Design review of a minibinder against ECF RNA polymerase sigma-E factor

The target was the ECF RNA polymerase sigma-E factor from Planctomycetes bacterium Pan216.

Target sequence: MAMERSPEQIVDELLVLRWQEGNAAAVEAMVERWQPRLWRHACRLLGRRDVASDITQEAWIAIVKGIGRLRDPACFRRWAFLIVTRKCADWIRVQQRQRDVLRQVPVPPEEADDASADGDEIERLRWAMKRLPEERRVLLAMFYREQMSLHEIADILEIPVGTVKSRLYHAREELREVIERSQ

Starting binder sequence: MDELFALYMLYLFPDDDDEEEVQRELRPFFREFRSREARGESEEALEEEVRAFYRKLRRKYPRLFRRFRSRFR

Backbone model:
Amino acid sequence: MAMERSPEQIVDELLVLRWQEGNAAAVEAMVERWQPRLWRHACRLLGRRDVASDITQEAWIAIVKGIGRLRDPACFRRWAFLIVTRKCADWIRVQQRQRDVLRQVPVPPEEADDASADGDEIERLRWAMKRLPEERRVLLAMFYREQMSLHEIADILEIPVGTVKSRLYHAREELREVIERSQ
Amino acid sequence: MDELFALYMLYLFPDDDDEEEVQRELRPFFREFRSREARGESEEALEEEVRAFYRKLRRKYPRLFRRFRSRFR
Repeated sequence: MAMERSPEQIVDELLVLRWQEGNAAAVEAMVERWQPRLWRHACRLLGRRDVASDITQEAWIAIVKGIGRLRDPACFRRWAFLIVTRKCADWIRVQQRQRDVLRQVPVPPEEADDASADGDEIERLRWAMKRLPEERRVLLAMFYREQMSLHEIADILEIPVGTVKSRLYHAREELREVIERSQ
Repeated sequence: MDELFALYMLYLFPDDDDEEEVQRELRPFFREFRSREARGESEEALEEEVRAFYRKLRRKYPRLFRRFRSRFR
């Protein structure tokens, strides 16, 4: 079934083709278009601007190394977001092994407070997402956004598949509770 | 309700630039949904509204909804 492509998607496809042919201007255009989107994605997952900047830089290195093997230019967008999500998951894995879980970093939902989401239920949903621990957010993104299999997630996080299953169940329930508020 | 959870996933984890169009539809839906919920409308009426909206969005943006076809069973 053919999906309707937006003008933005067509431009991305053309730039990927030109990049793969060695066109330096296409590389610059692609970075300008995609840097803020990839960075915002990392920020959304991790809630930390400094880490998000480092993650985005690492993602670009991987994108540059891998773009020549991207067979379908229409897949660039999904592929680029996948790389960022995977880098976020790698960071979570390393942090957990370094016992960052013991460091209490209660990042108050300052953006929600600052946004003055005065009665806007949509802003309250975004605020609720920030209250979810970052490892839960990344896990949900890997499964629901990136459509990774349980085995792919298990390999990336270096945990058993059964543990992935139980963590997904708990992440779903925790998000439901945060959203419903009457818990 | 899996339909409601899918709508939350679309809202909270935007996929690409097409997501701005989807976000423009999701914002007023959630605003109205929460208002009806606060007024104490029946769970059955709220669920009917969610299913109707879910079907509307799925028909409009089928690519985005493929990510959910086996994820809520």

All structures and binding outcomes were computed predictions, not measurements.

1. The first candidate, with the binder swap Asp17→Glu, ranked better than the starting design and became the baseline. In this loop, Asp17 had only grazed target Arg77. Glu17 formed salt bridges with target Arg37 and Arg77, probably through its extra reach. That apparently outweighed lying against the like-charged target Glu8 and losing a backbone hydrogen bond from binder Asp15 to target Arg145.

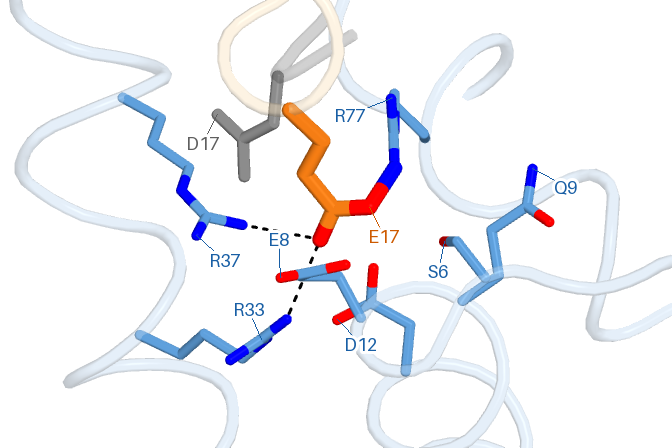
Asp17→Glu, with the old side chain gray, the new one orange and target residues, including Glu8, Arg37 and Arg77, blue. The close-ups each come from a single predicted structure, whose polar contacts are dashed; the text goes by what most predictions agree on, which may be fewer bonds.

2. Phe5→Val + Glu19→Leu + Phe68→Leu was predicted to bind far worse. In the baseline, Phe5 of helix 1 lay against target Tyr144, Arg172 and Leu175, and loop residue Phe68 against target Cys75, Trp79 and Leu82; Glu19 had no stable partner. Smaller side chains may have underfilled both patches, but the candidate could not be placed reliably.

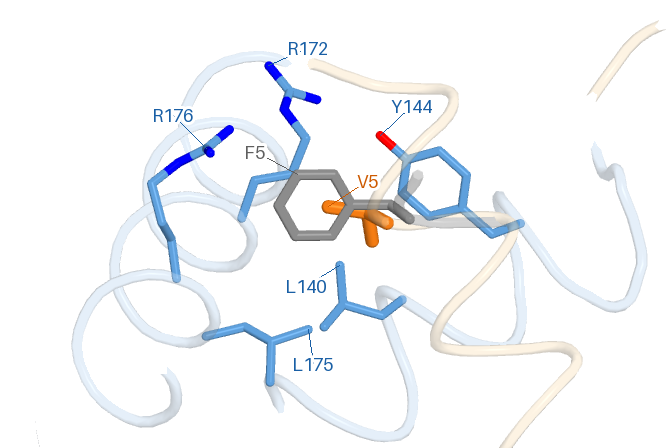
Phe5→Val beside target Tyr144, Arg172 and Leu175.

3. With Tyr8→Phe + Glu17→Gln + Arg63→Thr, predicted binding was greatly reduced, and no dependable complex emerged. Tyr8 had contacted target Leu125 and Ile179, and the Arg63 backbone had hydrogen-bonded to target Arg78. Neutral Gln17 could not keep the glutamate's salt bridges, a plausible cause that could not be separated from the other swaps.

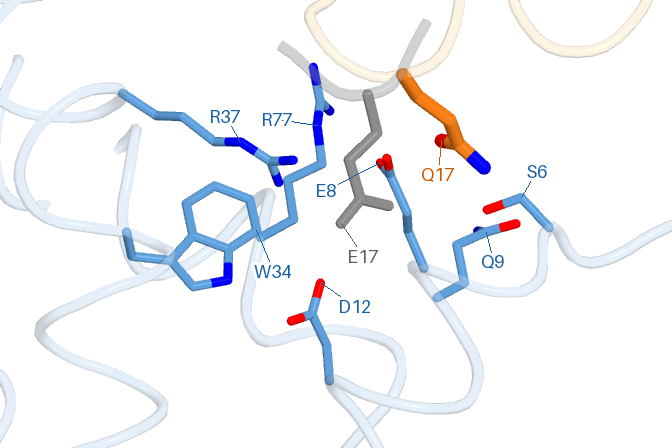
Glu17→Gln near target Glu8, Arg37 and Arg77.

4. Glu17→Trp ranked far worse, leaving the binder's placement uncertain. This single swap showed that the position mattered: a bulky, uncharged ring presumably suited target Arg37 and Arg77 much less than a carboxylate did.

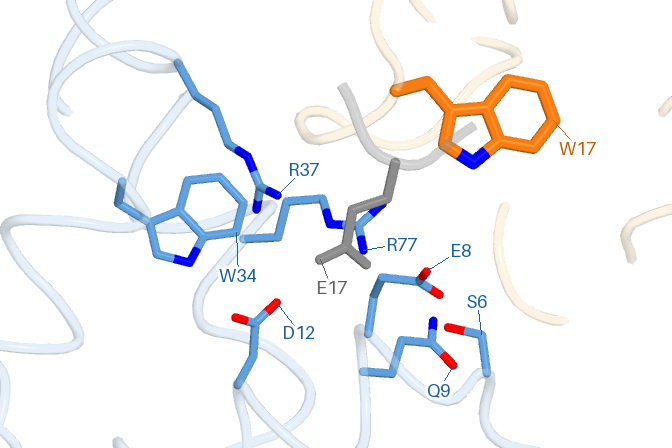
Glu17→Trp laid onto the baseline's pose, near target Trp34, Arg37 and Arg77.

5. Gln23→Tyr, in helix 2, was predicted to diminish binding. Glutamine had brushed target Arg126, whereas tyrosine found no lasting partner. Binder Glu37 also lost its hydrogen bond to target Gln183, so the cost may have been indirect.

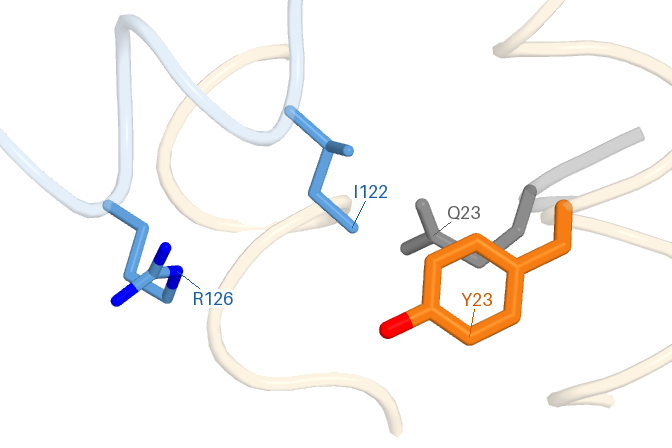
Gln23→Tyr with target Ile122 and Arg126.

6. Asp15→Glu + Ala38→Arg + Ser70→Asp improved predicted binding, and all three swaps entered the baseline. Loop residue Asp15 had made only glancing contacts, while Glu15 formed a salt bridge with target Arg78 and rested against target Arg145. Binder Asp16 gained a salt bridge to target Arg77. Neither Arg38 nor Asp70 engaged the target steadily, so the acidic loop was the likeliest source of the gain, though it was not tested alone.

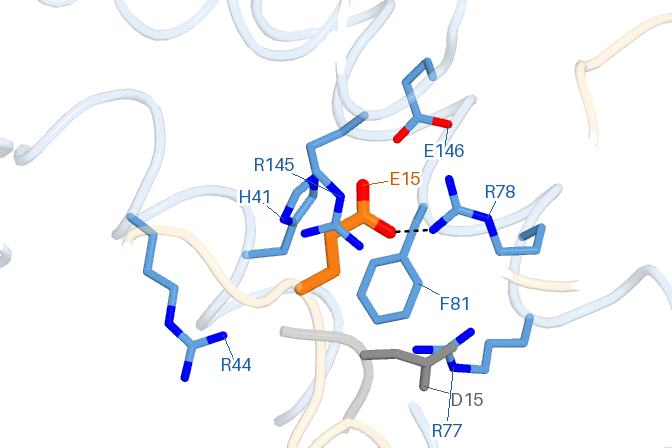
Asp15→Glu among target Arg77, Arg78, Phe81 and Arg145.

7. Asp2→Glu + Phe5→Lys + Gln23→Tyr ranked far worse, and the binder docked differently. Phe5 had covered target Tyr144, Arg172, Leu175 and Arg176; Lys5 instead met target Phe143, Tyr144 and Gln147 and hydrogen-bonded to the Met148 backbone. Glu2 only skimmed the target, as Asp2 had, and Tyr23 settled against target Glu121, Ile122 and Leu125. Replacing a ring with a charge may have dislodged helix 1.

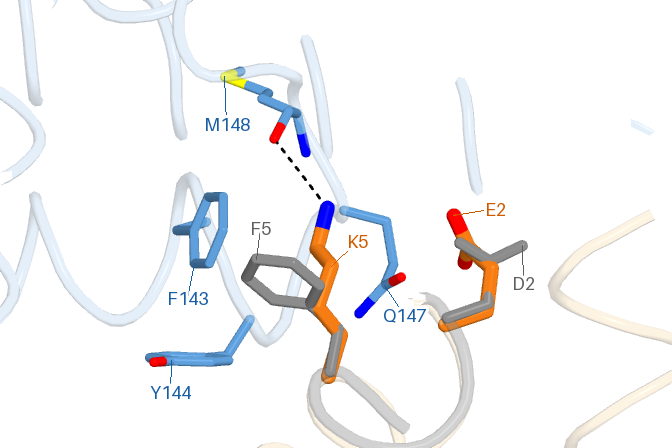
Phe5→Lys + Asp2→Glu, with the old binder laid onto the new pose, beside target Phe143, Tyr144, Gln147 and Met148.

8. Arg71→Pro, in the binder's tail, was predicted to bind worse. Arginine had lacked a stable partner, while proline lay against target Leu70 and Trp79 and made a main-chain hydrogen bond with the target's own Arg71. Binder Leu12, Arg66 and Arg67 also gained contacts. These additions did not explain the decline.

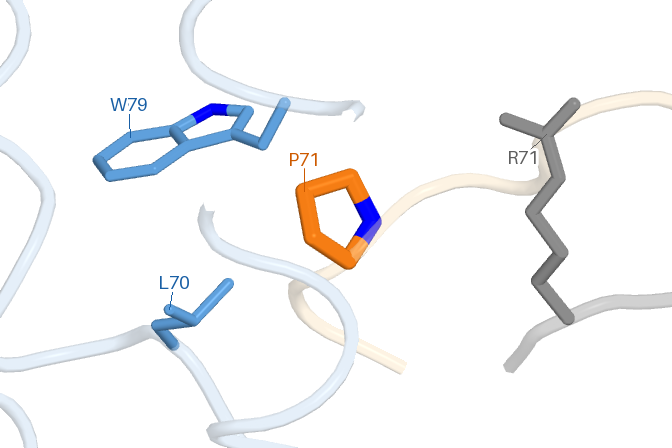
Arg71→Pro, with the old binder laid onto the new pose, beside target Leu70 and Trp79.

9. Glu15→Tyr + Tyr61→Leu + Arg63→Lys reduced predicted binding. Tyr15 stayed against target Arg145 but lacked the salt bridge to target Arg78, and binder positions 61 and 63 made little or no contact either way. The binder shifted, separating its Phe13 from target Leu45 and its Asp16 from target Arg77. Lost loop charge was a reasonable, unproven explanation.

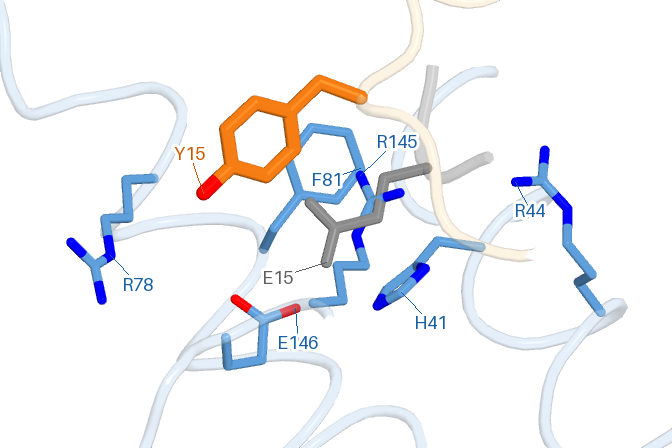
Glu15→Tyr near target Arg78, Phe81 and Arg145.

10. The candidate carrying Phe5→Tyr + Glu17→Trp + Pro62→Met ranked far worse and had no trustworthy docking arrangement. Tyr5 added a hydroxyl to a well-packed ring, while Pro62 had made no consistent contact. Although Glu17 only grazed target Arg37 in this baseline, Trp17 was a suspect, given its effect alone in candidate 4.

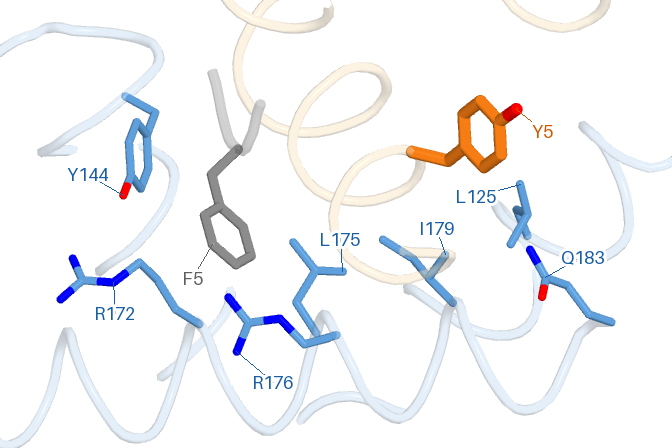
Phe5→Tyr laid onto the baseline's pose, among target Tyr144, Arg172, Leu175 and Arg176.

11. Arg34→Met + Glu37→Gln + Arg71→Pro was predicted to boost binding and became the baseline. In helix 2, Met34 kept the contact with target Glu121 but not Gln183, while binder Gln37 preserved the hydrogen bond to that glutamine. Pro71 again met target Leu70 and Trp79, and gains elsewhere included a salt bridge from binder Arg67 to target Glu152. Since Pro71 alone had ranked worse, the benefit seemed to require one or both helix 2 swaps.

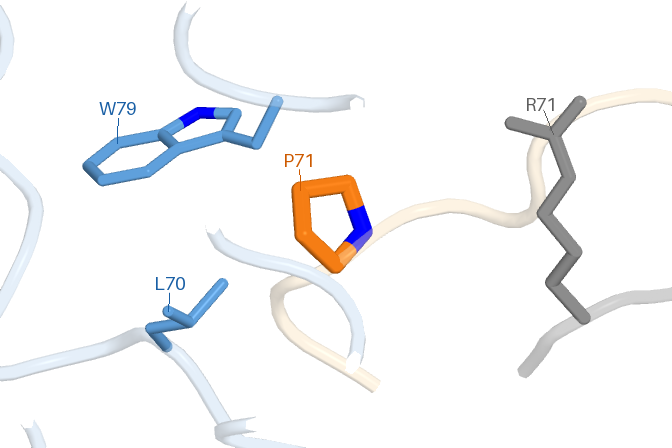
Arg71→Pro at target Leu70 and Trp79, with the old binder laid onto the new pose.

12. Pro14→Ala + Asp18→Glu + Pro71→Arg ranked worse. Ala14 kept the backbone hydrogen bond to target Arg44 but lost proline's packing there, and Glu18 lost the hydrogen bond to target Ser6. Binder Arg71 traded target Leu70 and Trp79 for Cys75 and a salt bridge with Asp72. Binder Glu15 switched from target Arg145 to Arg40 and Arg44. The new charge pairs apparently did not repay the losses.

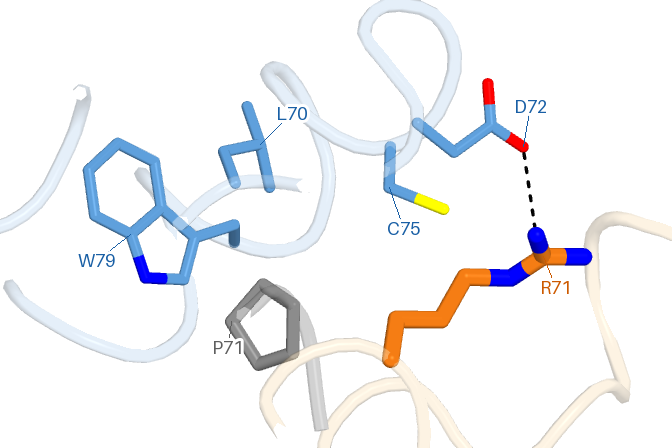
Pro71→Arg with target Leu70, Asp72, Cys75 and Trp79.

13. With Tyr8→Trp, predicted binding was improved, and the swap was carried forward. Tyrosine had touched target Leu125 and Ile179, whereas tryptophan kept only Ile179. Nearby, binder Met9, Leu10 and Tyr11 gained contacts with target Ala141, Arg145 and Arg126, respectively, while some other packing was lost. The larger ring may have helped by reseating helix 1.

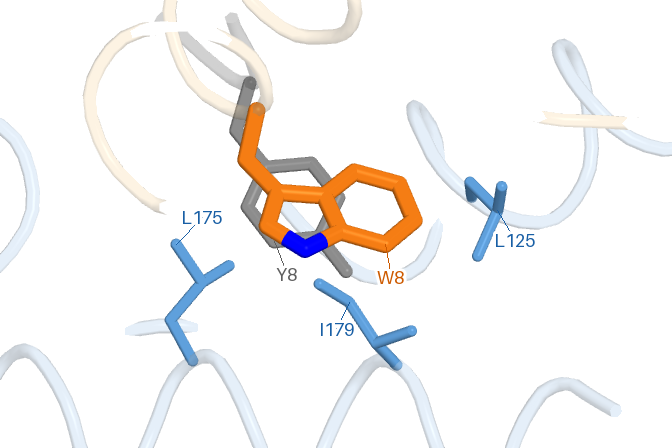
Tyr8→Trp beside target Leu125, Leu175 and Ile179.

14. Trp8→Tyr + Leu10→Ile + Met34→Arg was predicted to bind far worse. Tyr8 regained target Leu125, but Ile10 scarcely reached target Arg145, and the recent gains at binder Met9 and Tyr11 disappeared. Met34 had rested on target Leu125 and Gln183; Arg34 instead engaged target Glu121 and Ile179, close to the like-charged Arg124. Both repulsion and altered helix 1 packing could have contributed.

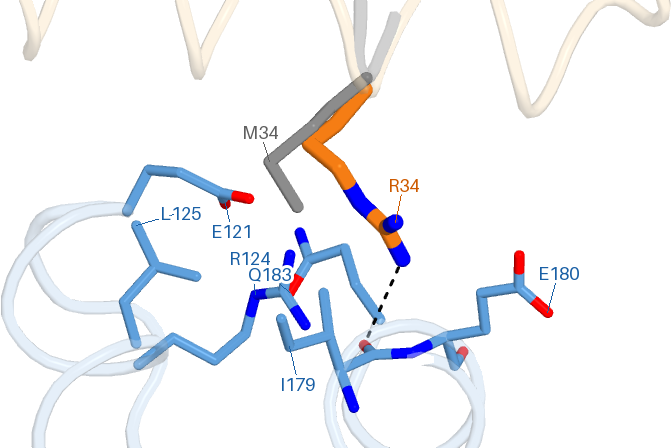
Met34→Arg among target Glu121, Arg124, Leu125 and Ile179.

15. Asp18→Glu + Met34→Arg + Phe65→Met greatly diminished predicted binding. Glu18 lost the aspartate's salt bridges to target Arg37 and Arg77, and Met65 lost a backbone hydrogen bond to target Gln147. Arg34 paired with target Glu121 but left target Leu125, and the binder shifted. With three regions disturbed, no single swap could be blamed.

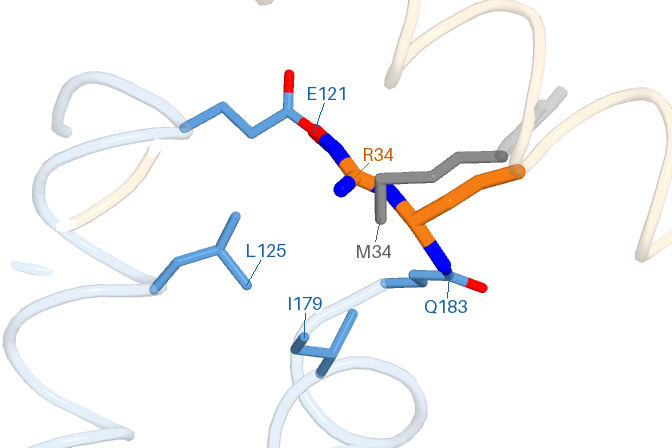
Met34→Arg with target Glu121, Leu125, Ile179 and Gln183.

Candidate 13 was the best overall, ranking far better than the start with a confidently predicted interface. It carried Tyr8→Trp + Asp15→Glu + Asp17→Glu + Arg34→Met + Glu37→Gln + Ala38→Arg + Ser70→Asp + Arg71→Pro.

Final binder sequence: MDELFALWMLYLFPEDEDEEEVQRELRPFFREFMSRQRRGESEEALEEEVRAFYRKLRRKYPRLFRRFRDPFR

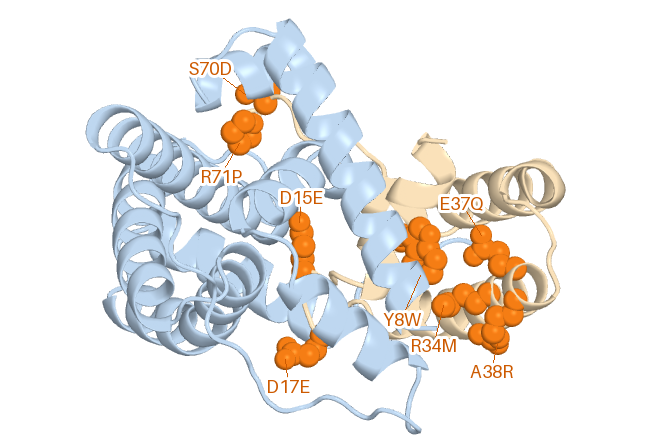
The final complex, with the target pale blue, the binder pale orange and side chains that differ from the start as orange spheres.

The predictions favored large hydrophobic side chains along binder helix 1: Phe5 against target Tyr144 and Leu175, Trp8 against target Ile179, and Met9 and Leu12 across target Leu125, Met129 and Leu140. They also favored an acidic loop at binder positions 15 to 19, facing target Arg37, Arg40, Arg77 and Arg145. Length appeared to matter there, with glutamate preferred at 17 and, on the evidence of combined swaps, glutamate at 15 and aspartate at 18. In the tail, binder Phe68 and Pro71 covered target Trp79 and binder Arg67 paired with target Glu152, although Pro71 was favored only alongside Met34 and Gln37.

The predictions disfavored tryptophan at binder position 17 and tyrosine at 23. Every candidate that replaced Phe5, removed a loop charge or restored Arg34 also ranked worse, though nearly always with other swaps present.